Target: bacterial very short patch repair endonuclease.

Target sequence: MARIKGKDTLPERQVAALLSPHGLSWESHAADLPGRPDLVFRDAKVVVFVDGDFWHGWRFPQWRDKLSVEWEAKIKRNRERDVRNQRKLRRMGWKVVRLWEHQICDNPDSAKRRVLVALGLEPLMELLT

Starting nanobody (numbered sequentially, as is the target): QVQLVESGGGLVQAGGSLRLSCAASGSISRLFYIGWYRQAPGKQRELVAVITRYGNTDYADSVEGRSTISSDNAKNTVYLQLSSLKPEDTAVYYCNALERGSPYSDRFLSYWGQGTQVTVSS

Modelled complex:
Amino acid sequence: MARIKGKDTLPERQVAALLSPHGLSWESHAADLPGRPDLVFRDAKVVVFVDGDFWHGWRFPQWRDKLSVEWEAKIKRNRERDVRNQRKLRRMGWKVVRLWEHQICDNPDSAKRRVLVALGLEPLMELLT
Amino acid sequence: QVQLVESGGGLVQAGGSLRLSCAASGSISRLFYIGWYRQAPGKQRELVAVITRYGNTDYADSVEGRSTISSDNAKNTVYLQLSSLKPEDTAVYYCNALERGSPYSDRFLSYWGQGTQVTVSS
């Protein structure tokens, strides 16, 4: 079984720090939504997942053969759960933004822009940054 | 190209502790992950602990609660602290790292150390 913490990770804190100066507020880890999205903007019907590259299998087909069988199965289960939860959220009318931790850490302004665009705030927020 | 050198292995009594080190020849902050594997005689090599480039960690069930993986990016070194050691922890411990080849490549590069022996006596 994969022991991914999934809460208050470094990338999650980085996303919060990027968004707080813009006067945005959100609900964290909402238990009533599939996958307990890391950030929930209920008025805009936007959810944001902050995905660890390793635990959620960014480009998994390219490196899955480097893992032991047990760990490959852990990552595969995470990916399948992510797909199922995303499908459920979209059927419920939510926009789903998935940010990989490398995108947040290496390109924070671009990661922020993806959230702002989903919220319908891109033109104003881009001018302020 | 990254070279990995393990150290810190040795003979220890059951219930004891060891700290293993994996020194890298290059920056570990670029690596996709660094993991510790172990291989006991006659057994398959198993992944014991992982740390990602952003500091997230996880552990195999067999060492959960008895081990801590950490990194010191300034020293390009990853540590595995093992405590409450059991004879079943006797193995050669290997450091392994994956590196993404480039933003435009599908390839991941794998690097292995030569291993360090841990022997836990009863």

No experiments were done; all structures and effects on binding are model predictions.

## Positions 33 and 98

Tyr33 to Trp in CDR1, with Leu98 to Met in CDR3, made the nanobody a poorer predicted binder than the parent sequence. Position 33 still rested on target Phe54, and position 98 on target Trp63 and Lys66. Elsewhere, binder Asp58 and Asp106 gained polar contacts, but framework Leu47 lost its backbone hydrogen bond to target Trp71. Neither substitution could be blamed individually.

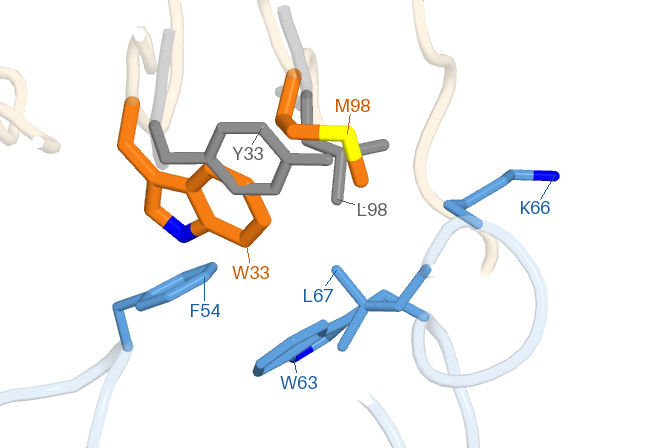
Tyr33 to Trp and Leu98 to Met near target Phe54, Trp63 and Lys66, with old side chains gray, new ones orange and target residues blue. The close-ups each come from a single predicted structure, whose polar contacts are dashed; the text follows the consensus of the predictions, so the two can differ.

## Positions 56 and 108

Carrying Asn56 to Tyr in CDR2 and Phe108 to Glu in CDR3, the binder was expected to attach far less firmly. Asn56 had hydrogen-bonded to target Glu101, and Phe108 had lain against target Gln62 and Trp63. The variant could not be placed reliably. A charge may be a poor replacement for that ring, though the two effects were inseparable.

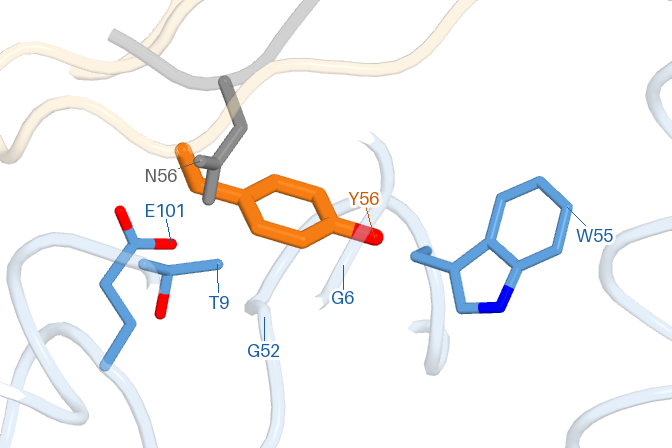
Asn56 to Tyr near target Thr9, Trp55 and Glu101.

## Position 53

Arg53 to Gln in CDR2 was judged neutral for predicted binding, and the parent sequence was kept. Arginine had formed a salt bridge with target Asp106, whereas glutamine made no lasting contact, so the bridge apparently contributed little.

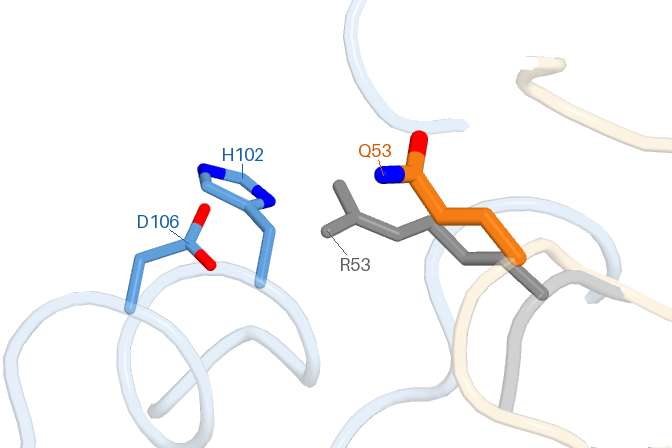
Arg53 to Gln near target His102 and Asp106.

## Position 108

With Phe108 to Leu in CDR3, modelled binding dropped. Leucine kept the contact with target Trp63 but lost Gln62. A new salt bridge between binder Asp106 and target Arg59 did not compensate, suggesting that the broad ring covered this surface better.

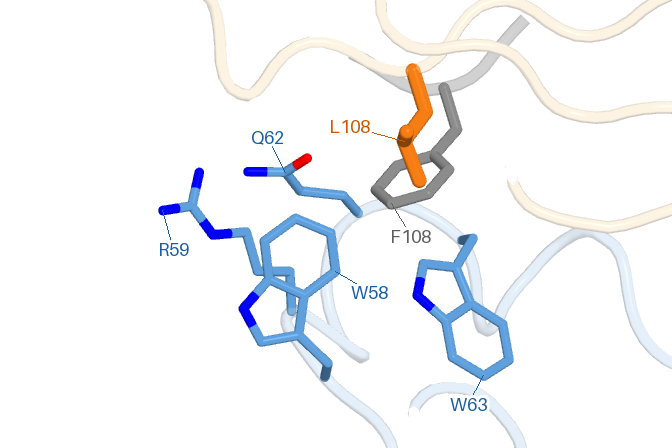
Phe108 to Leu near target Arg59, Gln62 and Trp63.

## Position 54

Tyr54 to Ala in CDR2 gave a roughly equivalent predicted binder and was not adopted. Tyrosine had touched target Glu101, His102 and Cys105. Alanine sat against target Pro11 and Glu101, with a backbone hydrogen bond to the latter that perhaps offset the missing ring.

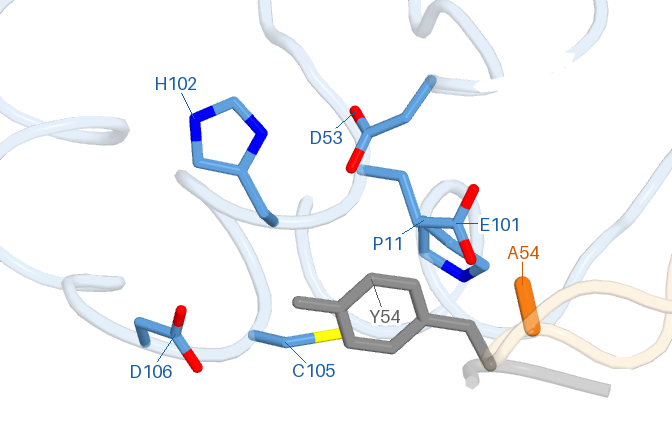
Tyr54 to Ala near target Pro11, Glu101, His102 and Cys105.

## Position 56

Carrying Asn56 to Ile in CDR2, the binder was predicted to hold less firmly. The hydrogen bond to target Glu101 gave way to packing against target Trp55, and binder Asp58 gained a salt bridge to target Lys74. A wholly nonpolar side chain may have been ill suited to the nearby glutamate.

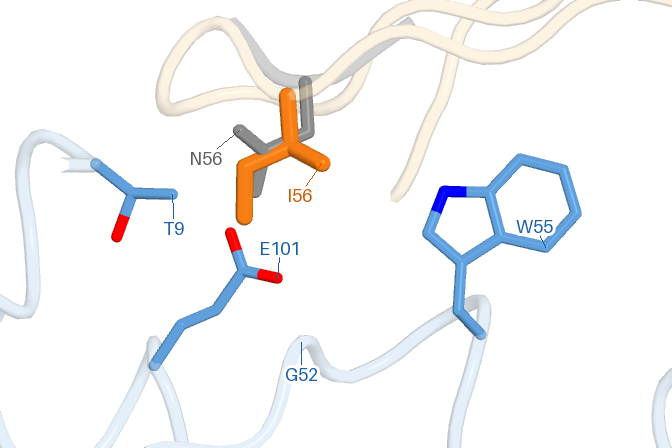
Asn56 to Ile near target Trp55 and Glu101.

## Positions 32 and 33

Phe32 to Val with Tyr33 to Gln, both in CDR1, was a large predicted loss. Phe32 had nestled against target Asp53, Trp58 and Trp63, and Tyr33 against target Phe54. No trustworthy binding arrangement emerged, plausibly because removing both rings left this aromatic patch poorly covered.

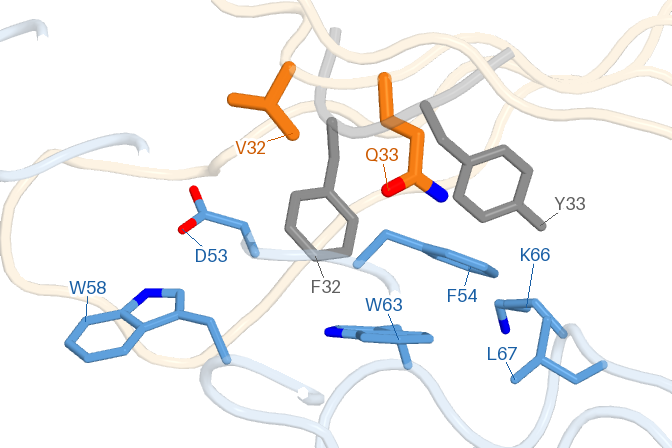
Phe32 to Val and Tyr33 to Gln near target Asp53, Phe54, Trp58 and Trp63.

## Positions 32 and 106

With Phe32 to Trp in CDR1 and Asp106 to Leu in CDR3, computed binding fell. Binder position 106 still touched target Gln62, but Trp32 kept only target Trp58, losing Asp53 and Trp63. Binder Leu98 also left target Trp63. The bigger ring may have disturbed the fit, although it was not the only substitution.

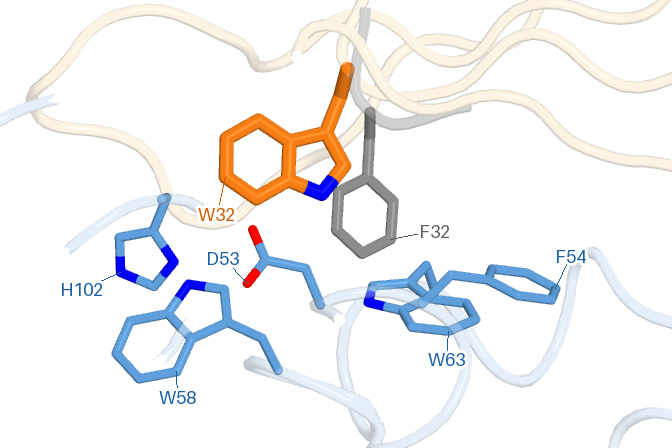
Phe32 to Trp near target Asp53, Trp58 and Trp63.

## Position 31

Leu31 to Phe in CDR1 left the nanobody a comparable predicted binder, so the parent sequence stayed. Neither side chain engaged the target consistently, which probably left the added ring nothing to contribute.

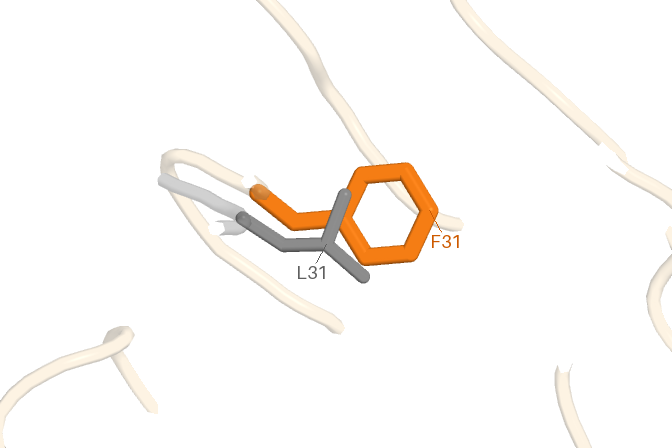
Leu31 to Phe, with no target residue close enough to draw.

## Position 56

Carrying Asn56 to Arg in CDR2, the binder was expected to attach more firmly, and this variant became the parent sequence. Like isoleucine, arginine traded the hydrogen bond to target Glu101 for packing on target Trp55. Salt bridges formed from binder Asp58 to target Lys74 and from binder Asp106 to target Arg59, but each had also appeared in weaker variants. Arginine's advantage may instead have come from a long side chain that could lie against tryptophan while bringing positive charge near the glutamate.

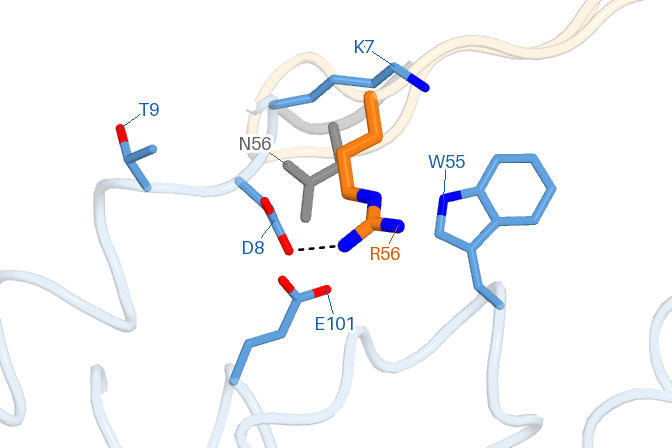
Asn56 to Arg near target Asp8, Thr9, Trp55 and Glu101.

## Position 32

Phe32 to Trp, alone in CDR1, came out as a large predicted loss. In the new parent sequence, Phe32 touched target Asp53, Phe54 and Trp63. Tryptophan reached Asp53 and Trp58 instead, and binder Tyr33 lost target Leu67. Both Trp32 variants thus gave up target Trp63, suggesting that the ring was too large for the site.

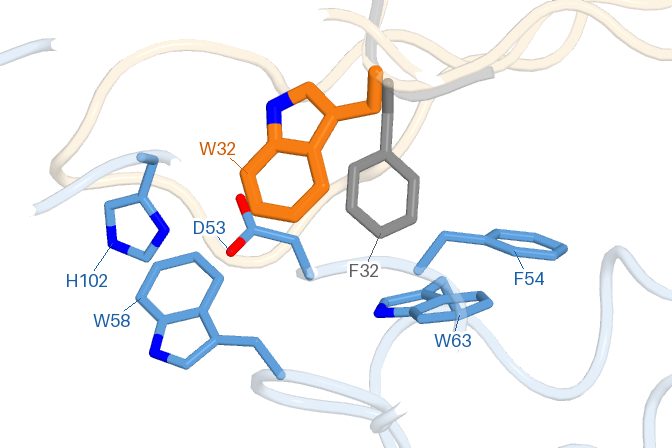
Phe32 to Trp near target Asp53, Phe54, Trp58 and Trp63.

## Position 58

With Asp58 to Leu in CDR2, modelled binding declined. Leucine kept the packing on target Trp55 and Trp71 and added Phe54, but could not form the salt bridge to target Lys74. Binder Val50 lost both tryptophans, and Leu47 lost its backbone hydrogen bond to target Trp71. Despite the aromatic surroundings, this position seemed to favor a polar group.

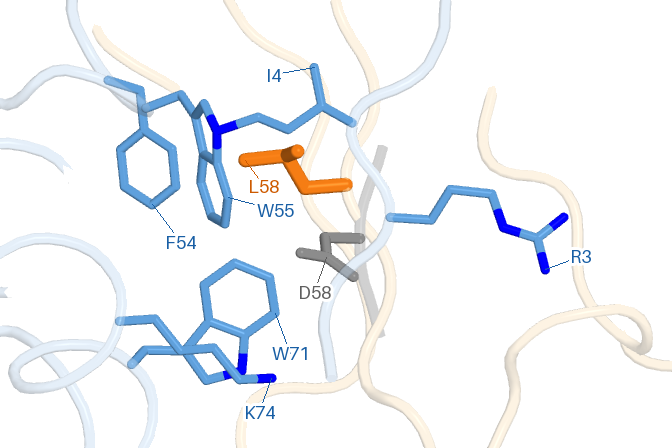
Asp58 to Leu near target Phe54, Trp55, Trp71 and Lys74.

## Position 32

Phe32 to Tyr in CDR1 made the nanobody a far poorer predicted binder. Phenylalanine had fitted against target Asp53, Phe54 and Trp63, but the variant yielded no dependable complex to inspect. As with tryptophan, the site may have lacked room, this time for just a hydroxyl.

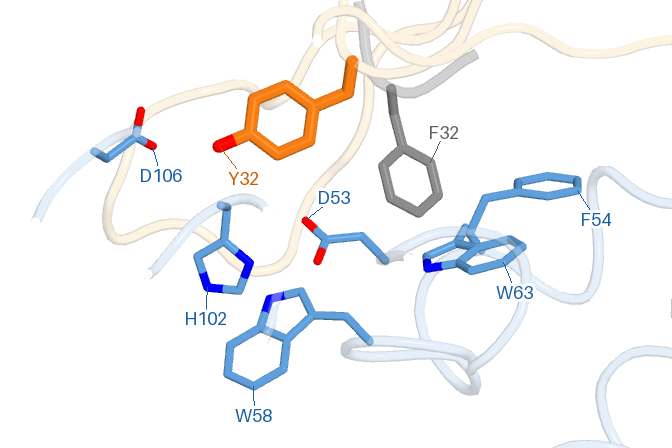
Phe32 to Tyr near target Asp53, Phe54 and Trp63.

## Position 52

Carrying Thr52 to Val in CDR2, the binder was predicted to attach less firmly. Threonine had touched target Phe54 and Trp55, while valine kept only Phe54. The two are similar in shape, so the hydroxyl may have helped position the loop.

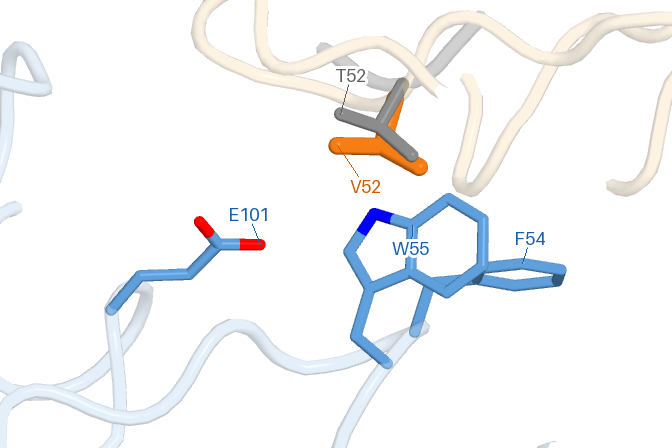
Thr52 to Val near target Phe54 and Trp55.

## Positions 100 and 107

Arg100 to Glu with Arg107 to Glu, both in CDR3, was a predicted gain and became the parent sequence. Arg100 had lain on target Trp58, close to the like charge of target Arg59. Glu100 instead hydrogen-bonded to Trp58 and formed a salt bridge with Arg59. Position 107 went from no regular contact to grazing that arginine. Binder Leu47, Tyr54 and Asp58 gained hydrogen bonds to target Ser68, Asp106 and Trp55, respectively, while binder Phe32 and Val50 lost some packing. Relief of charge repulsion was a plausible cause, though neither substitution was tested alone.

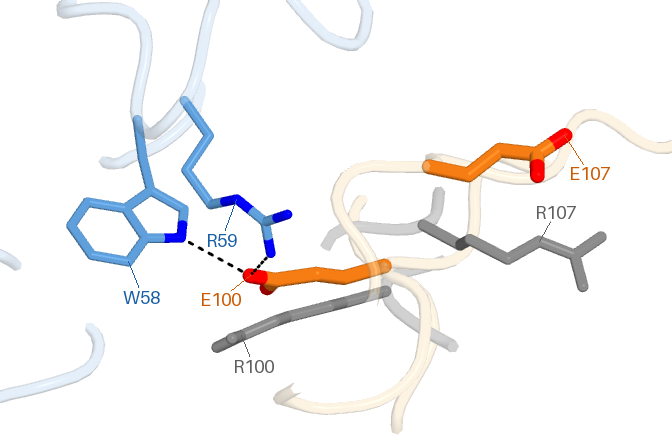
Arg100 to Glu and Arg107 to Glu near target Trp58 and Arg59.

## Position 31

With Leu31 to Ser in CDR1, computed binding rose, and the substitution was carried forward. Neither residue contacted the target steadily, and binder Glu100 lost its hydrogen bond to target Trp58, so the contacts did not explain the gain.

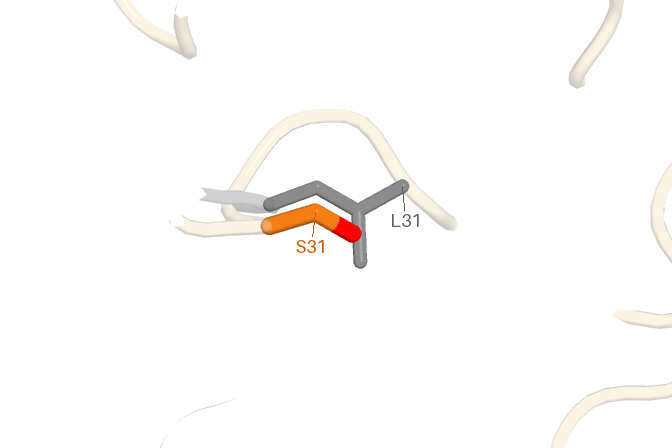
Leu31 to Ser, with no target residue close enough to draw.

## Positions 57 and 100

Thr57 to Glu in CDR2, with Glu100 to Pro in CDR3, produced a much poorer predicted binder. The old residues had only brushed target Trp55 and Trp58, respectively, and the new ones made no persistent contact. Binder Tyr33 lost target Trp63, Arg56 lost target Thr9, and Leu47 lost its hydrogen bond to target Ser68. Proline may have distorted CDR3, but the substitutions were not separated.

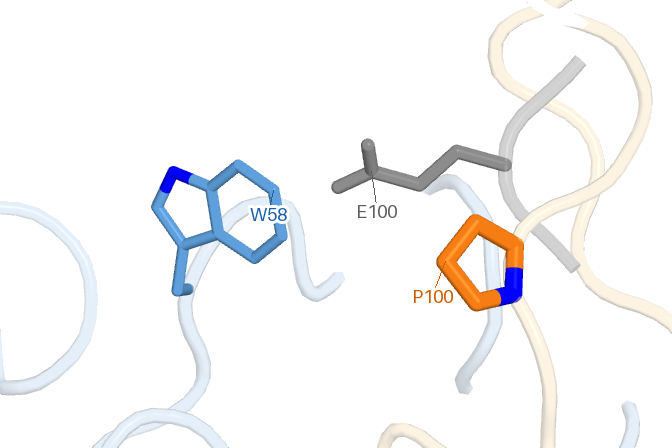
Glu100 to Pro near target Trp58.

## The resulting design

The best design carried Leu31 to Ser, Asn56 to Arg, Arg100 to Glu and Arg107 to Glu. It was predicted to bind far better than the starting nanobody, with a confidently modelled interface.

Its sequence: QVQLVESGGGLVQAGGSLRLSCAASGSISRSFYIGWYRQAPGKQRELVAVITRYGRTDYADSVEGRSTISSDNAKNTVYLQLSSLKPEDTAVYYCNALEEGSPYSDEFLSYWGQGTQVTVSS

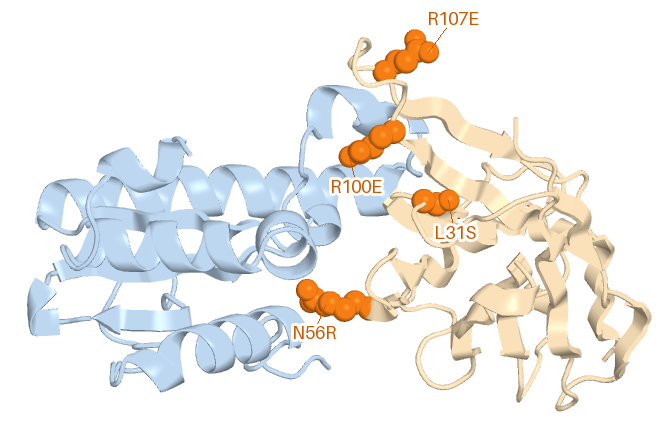
The final complex, with the target pale blue, the binder pale orange and side chains differing from the start as orange spheres.

The predictions favored close coverage of the target's aromatic patch: Phe54, Trp55, Trp58, Trp63 and Trp71. On the binder, this meant phenylalanine at 32 and 108, supported by Tyr33, Val50 and Leu98, with the framework backbone of Leu47 hydrogen-bonding to target Ser68 and Trp71. Around target Trp55, they favored side chains that both pack and carry a polar group: Thr52, Arg56 and Asp58. Near target Arg59, they preferred glutamates to arginines at binder positions 100 and 107, taken as a pair, although the salt bridge did not persist in the final model. Serine was favored at binder position 31 for unclear reasons, while 53 and 54 tolerated smaller residues.

The substitutions to avoid, according to the predictions, were larger rings at binder position 32, leucine at 108, and purely hydrophobic replacements at 52, 56 or 58.